The target is a DUF6894 domain-containing protein from Bradyrhizobium, and the sequence used here may be just one domain of it. The binding site spans helix, strand and loop residues, mixing hydrophobic side chains with charged ones.

Target sequence: MPLYFFRIRNGRYSGCADQASEFADRDLAWKEMTNVCADMAAGIARKLQENSEWNMELLDEAKEPVFRIRITSETFE

The binder is a 115-residue nanobody, which starts as: QLQLVESGGGLVQAGGSMRLSCAASRNIRTLEMGWHRQAPGKQRELVAKIFYAAINYADSVKGRFTISRDNTKNTVYLQMNSLKVEDTAVYYCAAYDYLDFPEYWGQGTQVTVSS

Folding the sequences together gives this model.
Amino acid sequence: MPLYFFRIRNGRYSGCADQASEFADRDLAWKEMTNVCADMAAGIARKLQENSEWNMELLDEAKEPVFRIRITSETFE
Amino acid sequence: QLQLVESGGGLVQAGGSMRLSCAASRNIRTLEMGWHRQAPGKQRELVAKIFYAAINYADSVKGRFTISRDNTKNTVYLQMNSLKVEDTAVYYCAAYDYLDFPEYWGQGTQVTVSS
């Protein structure tokens, strides 16, 4: 079964989870990632700084991104 | 602040089984939870970790140990089967919060496997 890795980036820090997850296909891996993002959304929103972003990525075995969810904040004058 | 308290350790004969528990003082749903161990004179090493569907094991315990969690009880478990003398160590529960990047550690529980 294909392996995927989560990577979380929040502007100043980049964490690549060493945890590999086996999924039957990419659609199932995508669904898991969206569940994680949904659980964390309120926490992300409370900690997001002005003009910044928070990223969650799913990486393939070569550590290349195959999916990304990006949450950004922007201020306009 | 997150407090982690391990339990379930003790003395067991080789080939036996033991289940460790790690109780957290608050919700663990969005945390990466794990078990590490430190044998006398050795560096602390990862045993198992869990983050949502992602589960990893050290090669030395694959097929023998199972990590699981119960988010309704804020508890993480380590089921250890087919125990070997080499598994003797202090086992520590750990948590990592991807929102804030701090690490949290329990006080440890001793597991002793006798031949």

Every structure and binding outcome described here comes from computation, and none has been measured. Numbering is sequential along each chain and follows no antibody scheme.

At the start, the binder's CDR1 loop meets target Asp39 and Met40. CDR2 lies across a patch that includes target Phe6, Phe23 and Val36, and CDR3 reaches target Ile8, Tyr13 and Lys47. Each round edits binder residues in the best design so far and is judged against that design.

What happens on changing threonine 30 to phenylalanine, phenylalanine 51 to leucine and tyrosine 52 to isoleucine? Thr30 rests against target Asp39 and Met40, and Phe51 against target Phe6 and Val36. Tyr52 touches target Val36 and hydrogen-bonds to Asp39.

These edits are expected to hurt badly, and no reliable pose emerges. Crowding at position 30 or the loss of two fitted aromatic rings could be responsible, but their effects cannot be separated.

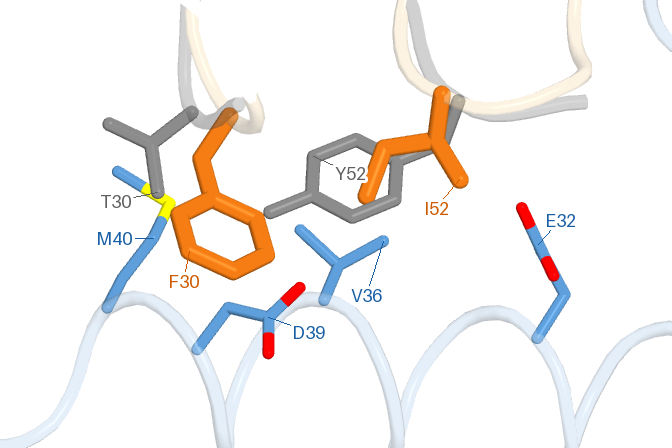
Tyrosine 52 to isoleucine and threonine 30 to phenylalanine are overlaid on the earlier pose, with old side chains gray, new ones orange, and target Val36, Asp39 and Met40 blue. In every panel, a dashed line is a polar contact in that particular model; a bond that most other predictions lack is treated as absent in the text.

What about tyrosine 98 to leucine with aspartate 100 to glycine? In CDR3, Tyr98 contacts target Ile8, and Asp100 forms a salt bridge with target Lys47.

The predicted effect is strongly negative, leaving the binder's placement uncertain. Glycine cannot make the salt bridge and may loosen the loop, while leucine lacks tyrosine's broad ring.

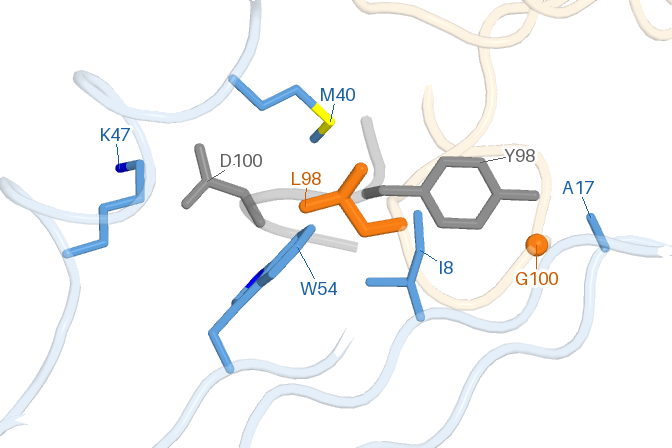
Tyrosine 98 to leucine and aspartate 100 to glycine are overlaid on the earlier pose near target Ile8 and Lys47.

How does the design respond to glutamate 32 to glutamine and isoleucine 50 to leucine? Neither binder residue, in CDR1 and CDR2 respectively, has a steady target contact.

The variant is expected to be a weaker binder. It has no dependable pose, and the contacts do not explain the loss.

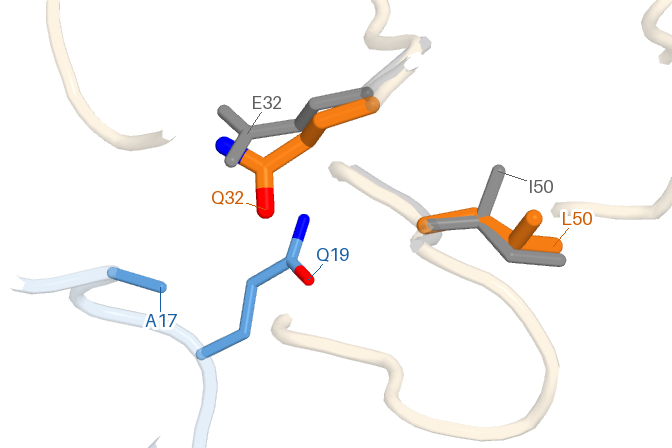
Glutamate 32 to glutamine and isoleucine 50 to leucine are overlaid on the earlier pose beside target Ala17 and Gln19.

What follows from isoleucine 50 to valine and aspartate 100 to glutamate? Of the two, only Asp100 steadily engages the target, at Lys47.

The pair is predicted to destabilize the complex, with no trustworthy pose. Glutamate keeps the charge, so its extra length may matter, though the valine could also be responsible.

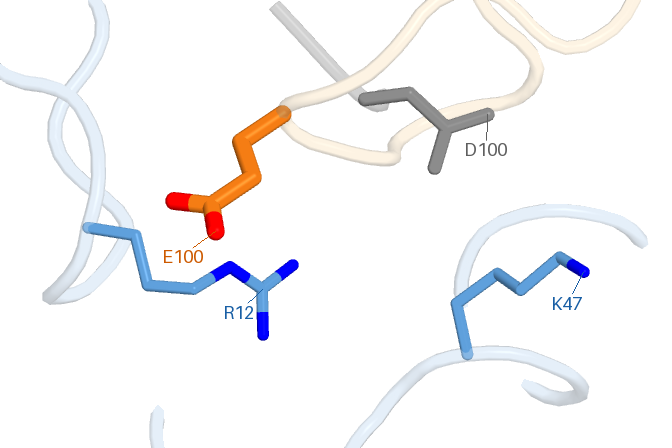
Aspartate 100 to glutamate is shown with target Arg12 and Lys47.

What comes of isoleucine 50 to alanine, alanine 54 to phenylalanine and isoleucine 55 to threonine? Within CDR2, Ile50 has no steady partner, Ala54 touches target Phe6, and Ile55 only grazes target Ala20.

The edits are expected to help, and all three are carried forward. Phe54 nestles among target Phe6, Gln19, Ala20, Ser21, Phe23, Glu32 and Leu58. Thr55 makes a backbone-to-backbone hydrogen bond with target Ala20, and Ala50 brushes target Gln19. The ring probably fills a partly hydrophobic hollow while the backbone pairs with a target strand, although no edit can be credited alone.

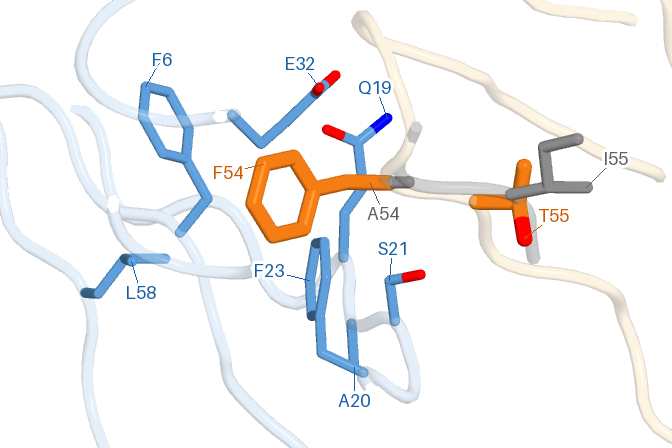
Alanine 54 to phenylalanine and isoleucine 55 to threonine appear among target Phe6, Ala20, Phe23 and Leu58.

What does tyrosine 52 to arginine do? The tyrosine lies against Val36 on the target helix and hydrogen-bonds to its Asp39.

The result is expected to be a much weaker binder, and it cannot be placed with confidence. Arginine could in principle pair with the aspartate, but a complementary charge seems insufficient in this design.

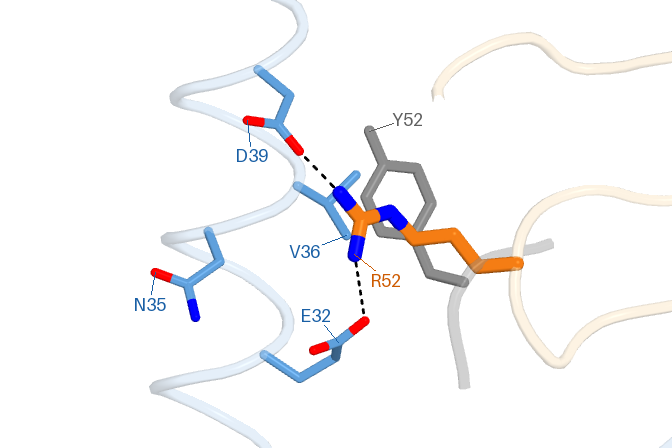
Tyrosine 52 to arginine is shown with target Glu32, Asn35, Val36 and Asp39.

How does glutamate 32 to threonine fare? In the best design so far, binder Glu32 now hydrogen-bonds to target Gln19.

The edit is predicted to destabilize the complex greatly, and the pose is unresolved. Threonine is shorter and uncharged, so it may be unable to keep that bond.

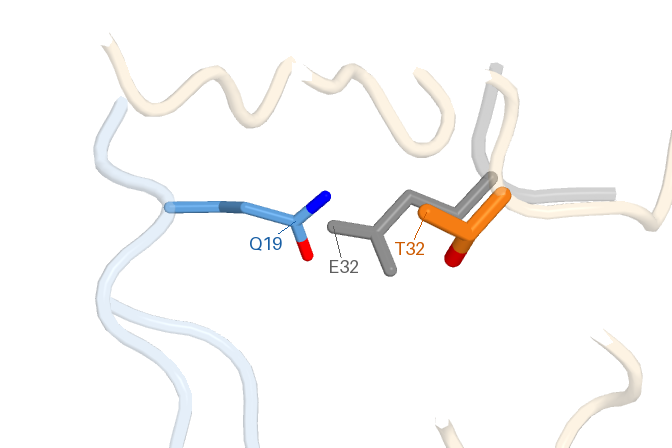
Binder glutamate 32 to threonine is shown beside target Gln19.

What if the edits are arginine 29 to lysine, tyrosine 52 to arginine and threonine 55 to isoleucine? Arg29 in CDR1 forms a salt bridge with target Asp39, Tyr52 meets target Val36 and Asp39, and Thr55 bonds to the backbone of target Ala20.

The predicted effect is sharply negative, with no settled pose. Arg52 alone was already very costly in this background and may be explanation enough.

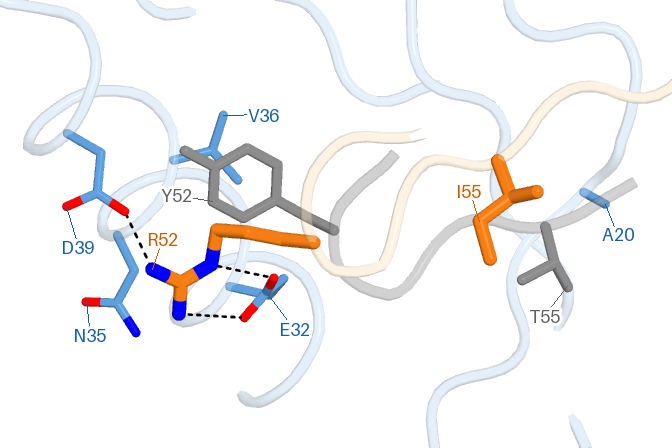
Tyrosine 52 to arginine and threonine 55 to isoleucine appear with target Ala20, Val36 and Asp39.

What is the effect of asparagine 56 to serine? This CDR2 asparagine touches target Gln19 and hydrogen-bonds to the backbone of target Asp18.

The predicted effect is neutral, and the edit is not kept. Ser56 retains the Gln19 contact without the hydrogen bond, which suggests that the bond contributes little.

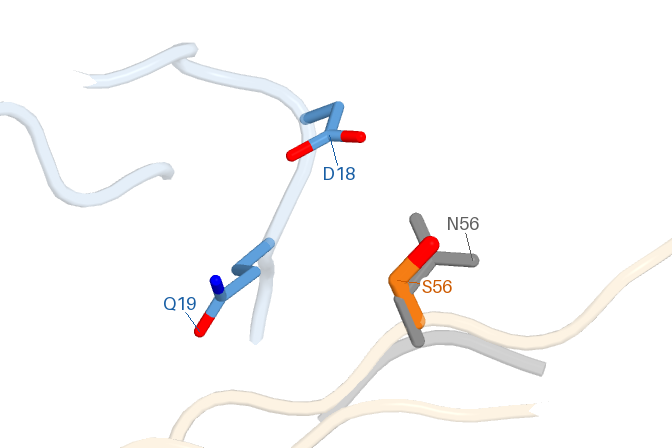
Asparagine 56 to serine is shown with target Asp18 and Gln19.

And tyrosine 98 to phenylalanine? The tyrosine leans on Ile8 in a target strand.

Binding is expected to stay about the same, so Tyr98 remains. Phe98 still meets Ile8, and binder Phe54 picks up a contact with target Phe5. The hydroxyl appears dispensable at this stage.

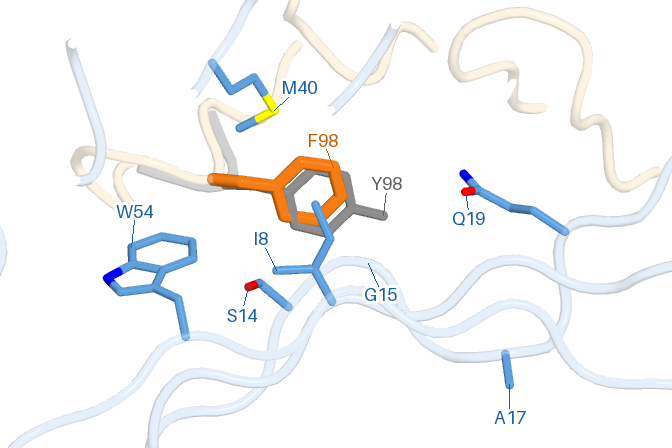
Tyrosine 98 to phenylalanine is shown amid target Ile8, Gln19, Met40 and Trp54.

How about asparagine 56 to phenylalanine? Here a ring replaces the amide that meets target Asp18 and Gln19.

The edit is expected neither to help nor to hurt, and it is left behind. Phe56 only skims Asp18, while binder Phe101 gains a contact with target Trp54. Since both small and large replacements are tolerated, position 56 probably carries little of the interface.

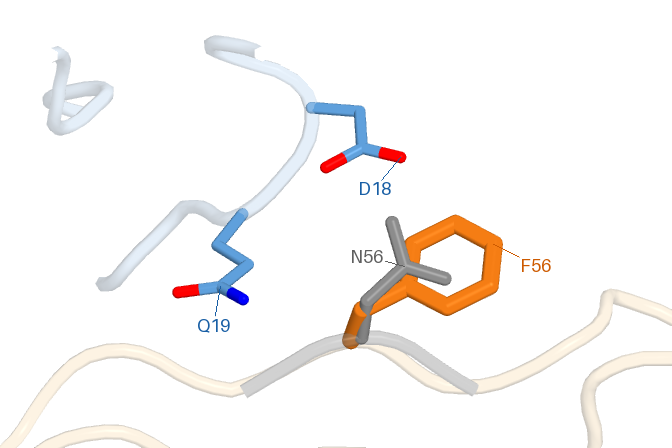
Asparagine 56 to phenylalanine is shown with target Asp18 and Gln19.

What results from threonine 30 to serine, aspartate 100 to asparagine and phenylalanine 101 to threonine? Thr30 touches target Asp39 and Met40, Asp100 pairs with target Lys47, and Phe101 lies against the target's loop residues Asn10 and Tyr13.

A far weaker binder is expected, with no reliable pose. A methyl group, a charge and an aromatic ring disappear together, and any of them could matter.

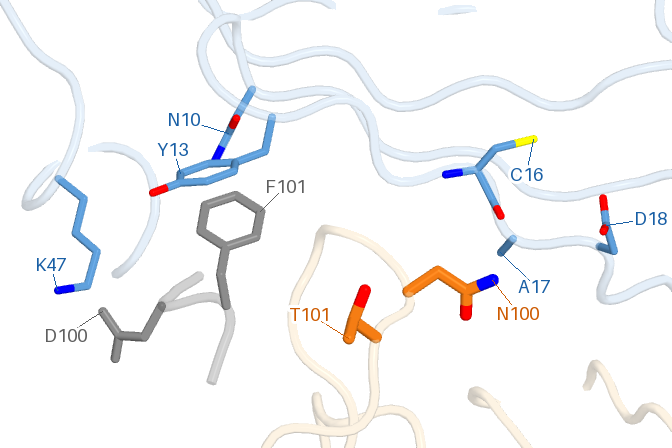
Aspartate 100 to asparagine and phenylalanine 101 to threonine are overlaid on the earlier pose near target Asn10, Tyr13 and Lys47.

What do glutamate 32 to aspartate, phenylalanine 51 to asparagine and asparagine 56 to tyrosine do together? Binder Glu32 bonds to target Gln19, Phe51 sits against target Phe6, Ile8 and Val36, and Asn56 meets target Asp18 and Gln19.

They are expected to hurt severely, and the placement becomes uncertain. Position 56 has already tolerated a ring, so the likelier causes are the shortened acid and the polar asparagine facing a hydrophobic patch.

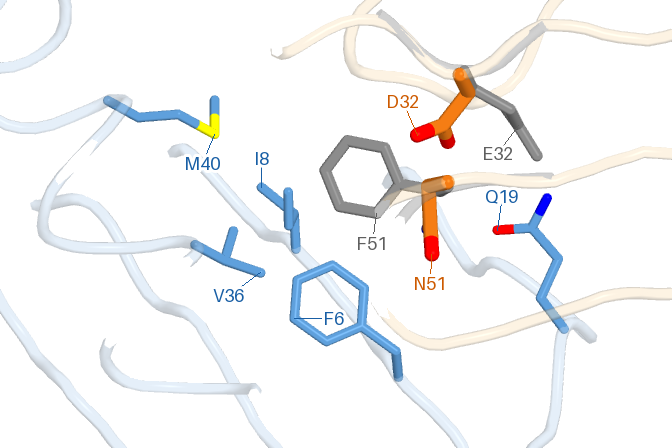
Phenylalanine 51 to asparagine and glutamate 32 to aspartate are overlaid on the earlier pose with target Phe6, Ile8, Gln19 and Val36.

Where do threonine 30 to glycine, alanine 50 to leucine and asparagine 56 to aspartate lead? Thr30 contacts target Asp39 and Met40, Ala50 brushes target Gln19, and Asn56 bonds to the backbone of target Asp18.

The predicted effect is negative. The binder adopts a different pose, in which Gly30 grazes target Asp39 while Leu50 and Asp56 only just reach target Tyr13. Lost packing, added bulk or repulsion from target Asp18 might each encourage the shift.

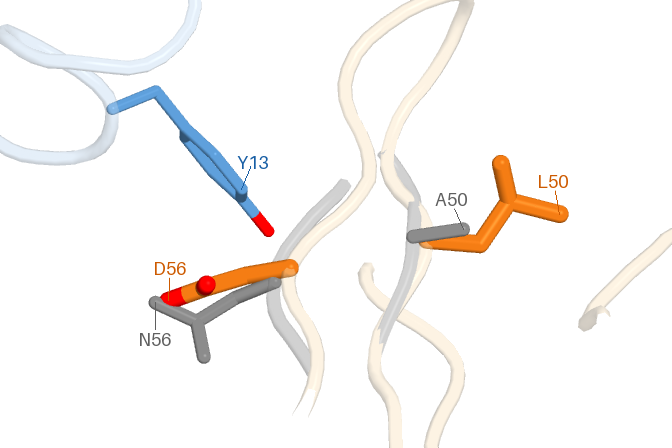
Asparagine 56 to aspartate and alanine 50 to leucine appear near target Tyr13, with the old binder overlaid on the new pose.

What happens with tyrosine 52 to arginine plus tyrosine 96 to phenylalanine? Tyr52 engages target Val36 and Asp39, whereas Tyr96 in CDR3 has no steady target contact.

The pair is predicted to stabilize the complex, and both edits are kept. Arg52 stays against target Val36 and forms a salt bridge with Asp39, while Phe96 meets target Tyr13. Binder Tyr98 and the backbone of Phe51 gain hydrogen bonds to target Gln19, though Ala53 loses target Glu32 and Leu99 loses target Lys47.

Arg52 alone was predicted to hurt greatly, so its value depends on Phe96. Removing the hydroxyl may let the binder settle in a way that suits arginine. Phe96 is not tested alone.

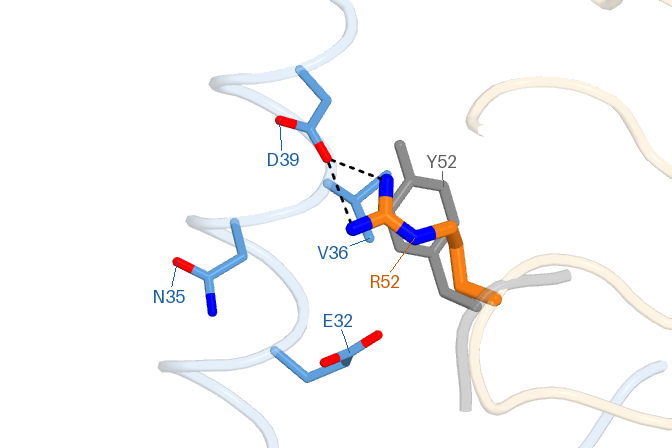
Tyrosine 52 to arginine appears beside target Glu32, Asn35, Val36 and Asp39.

What does alanine 53 to arginine bring? In the best design so far, this CDR2 alanine hydrogen-bonds through its backbone to target Ser21.

The variant is expected to be a stronger binder, and the edit is carried forward. Arg53 lies along target Ser21, Phe23 and Glu32, with hydrogen bonds to Ser21 and the backbone of target Glu22. Its long chain and polar tip probably use surface that alanine cannot reach, and the acidic surroundings may suit its charge.

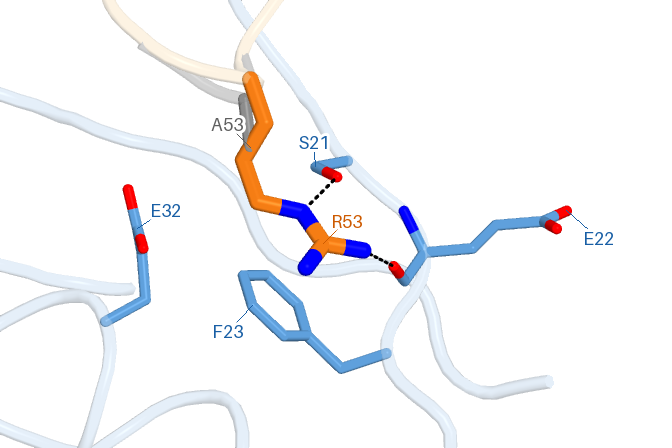
Alanine 53 to arginine is shown with target Ser21, Glu22, Phe23 and Glu32.

How does arginine 29 to lysine fare on its own? Arg29 rests against target Asp39 and forms a salt bridge with it.

Predicted stability is essentially unchanged, and Arg29 stays. Lysine makes the same contacts, suggesting that either positive side chain serves here.

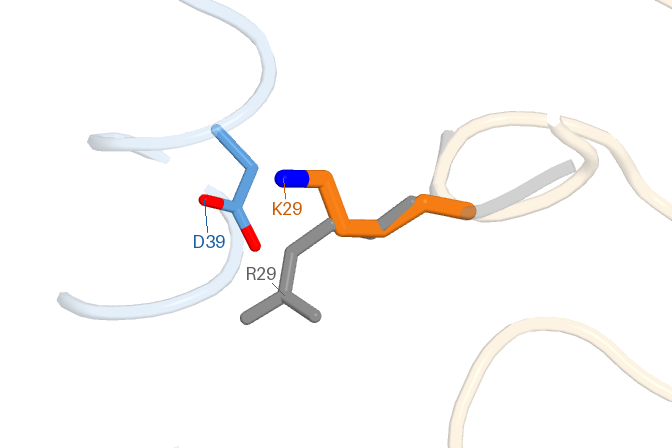
Arginine 29 to lysine is shown beside target Asp39.

The best design overall carries Ala50, Arg52, Arg53, Phe54, Thr55 and Phe96 in place of the starting residues. It is expected to be a much stronger binder than the starting design, although its predicted interface is only moderately confident.

Its sequence is: QLQLVESGGGLVQAGGSMRLSCAASRNIRTLEMGWHRQAPGKQRELVAKAFRRFTNYADSVKGRFTISRDNTKNTVYLQMNSLKVEDTAVYYCAAFDYLDFPEYWGQGTQVTVSS

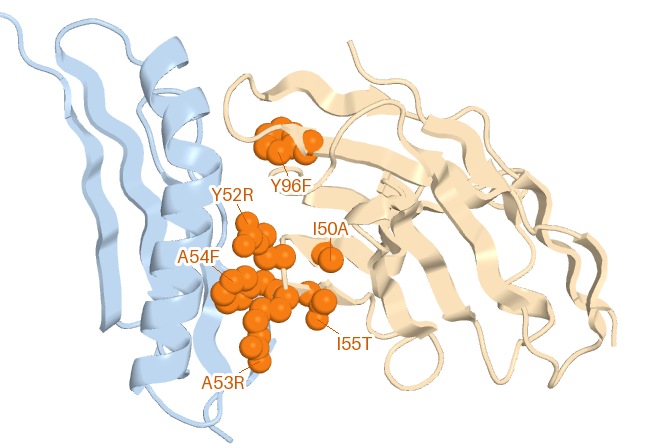
The whole final complex shows the target in pale blue and the binder in pale orange, with side chains that differ from the start as orange spheres.

Against this target, the predictions favor aromatic residues at binder positions 51 and 54, covering the hydrophobic surface of target Phe6, Phe23, Val36 and Leu58, beside a backbone bond from Thr55 to target Ala20. In CDR3, the favored design places rings at 96, 98 and 101 around target Tyr13, and Leu99 against target Met40, Gly43 and Ile44, though that leucine is never varied.

Around these contacts, the predictions favor arginine or lysine at binder position 29 for target Asp39, glutamate at 32 for target Gln19, arginine at 53 along target Ser21 to Phe23, and aspartate at 100 for target Lys47. Arginine at 52 is favored only in the company of Phe96, while position 56 accepts serine or phenylalanine. The predictions argue against shortening binder Glu32 and, less certainly because those edits come in groups, against replacing Thr30 or Asp100 or removing the rings at 51, 98 and 101.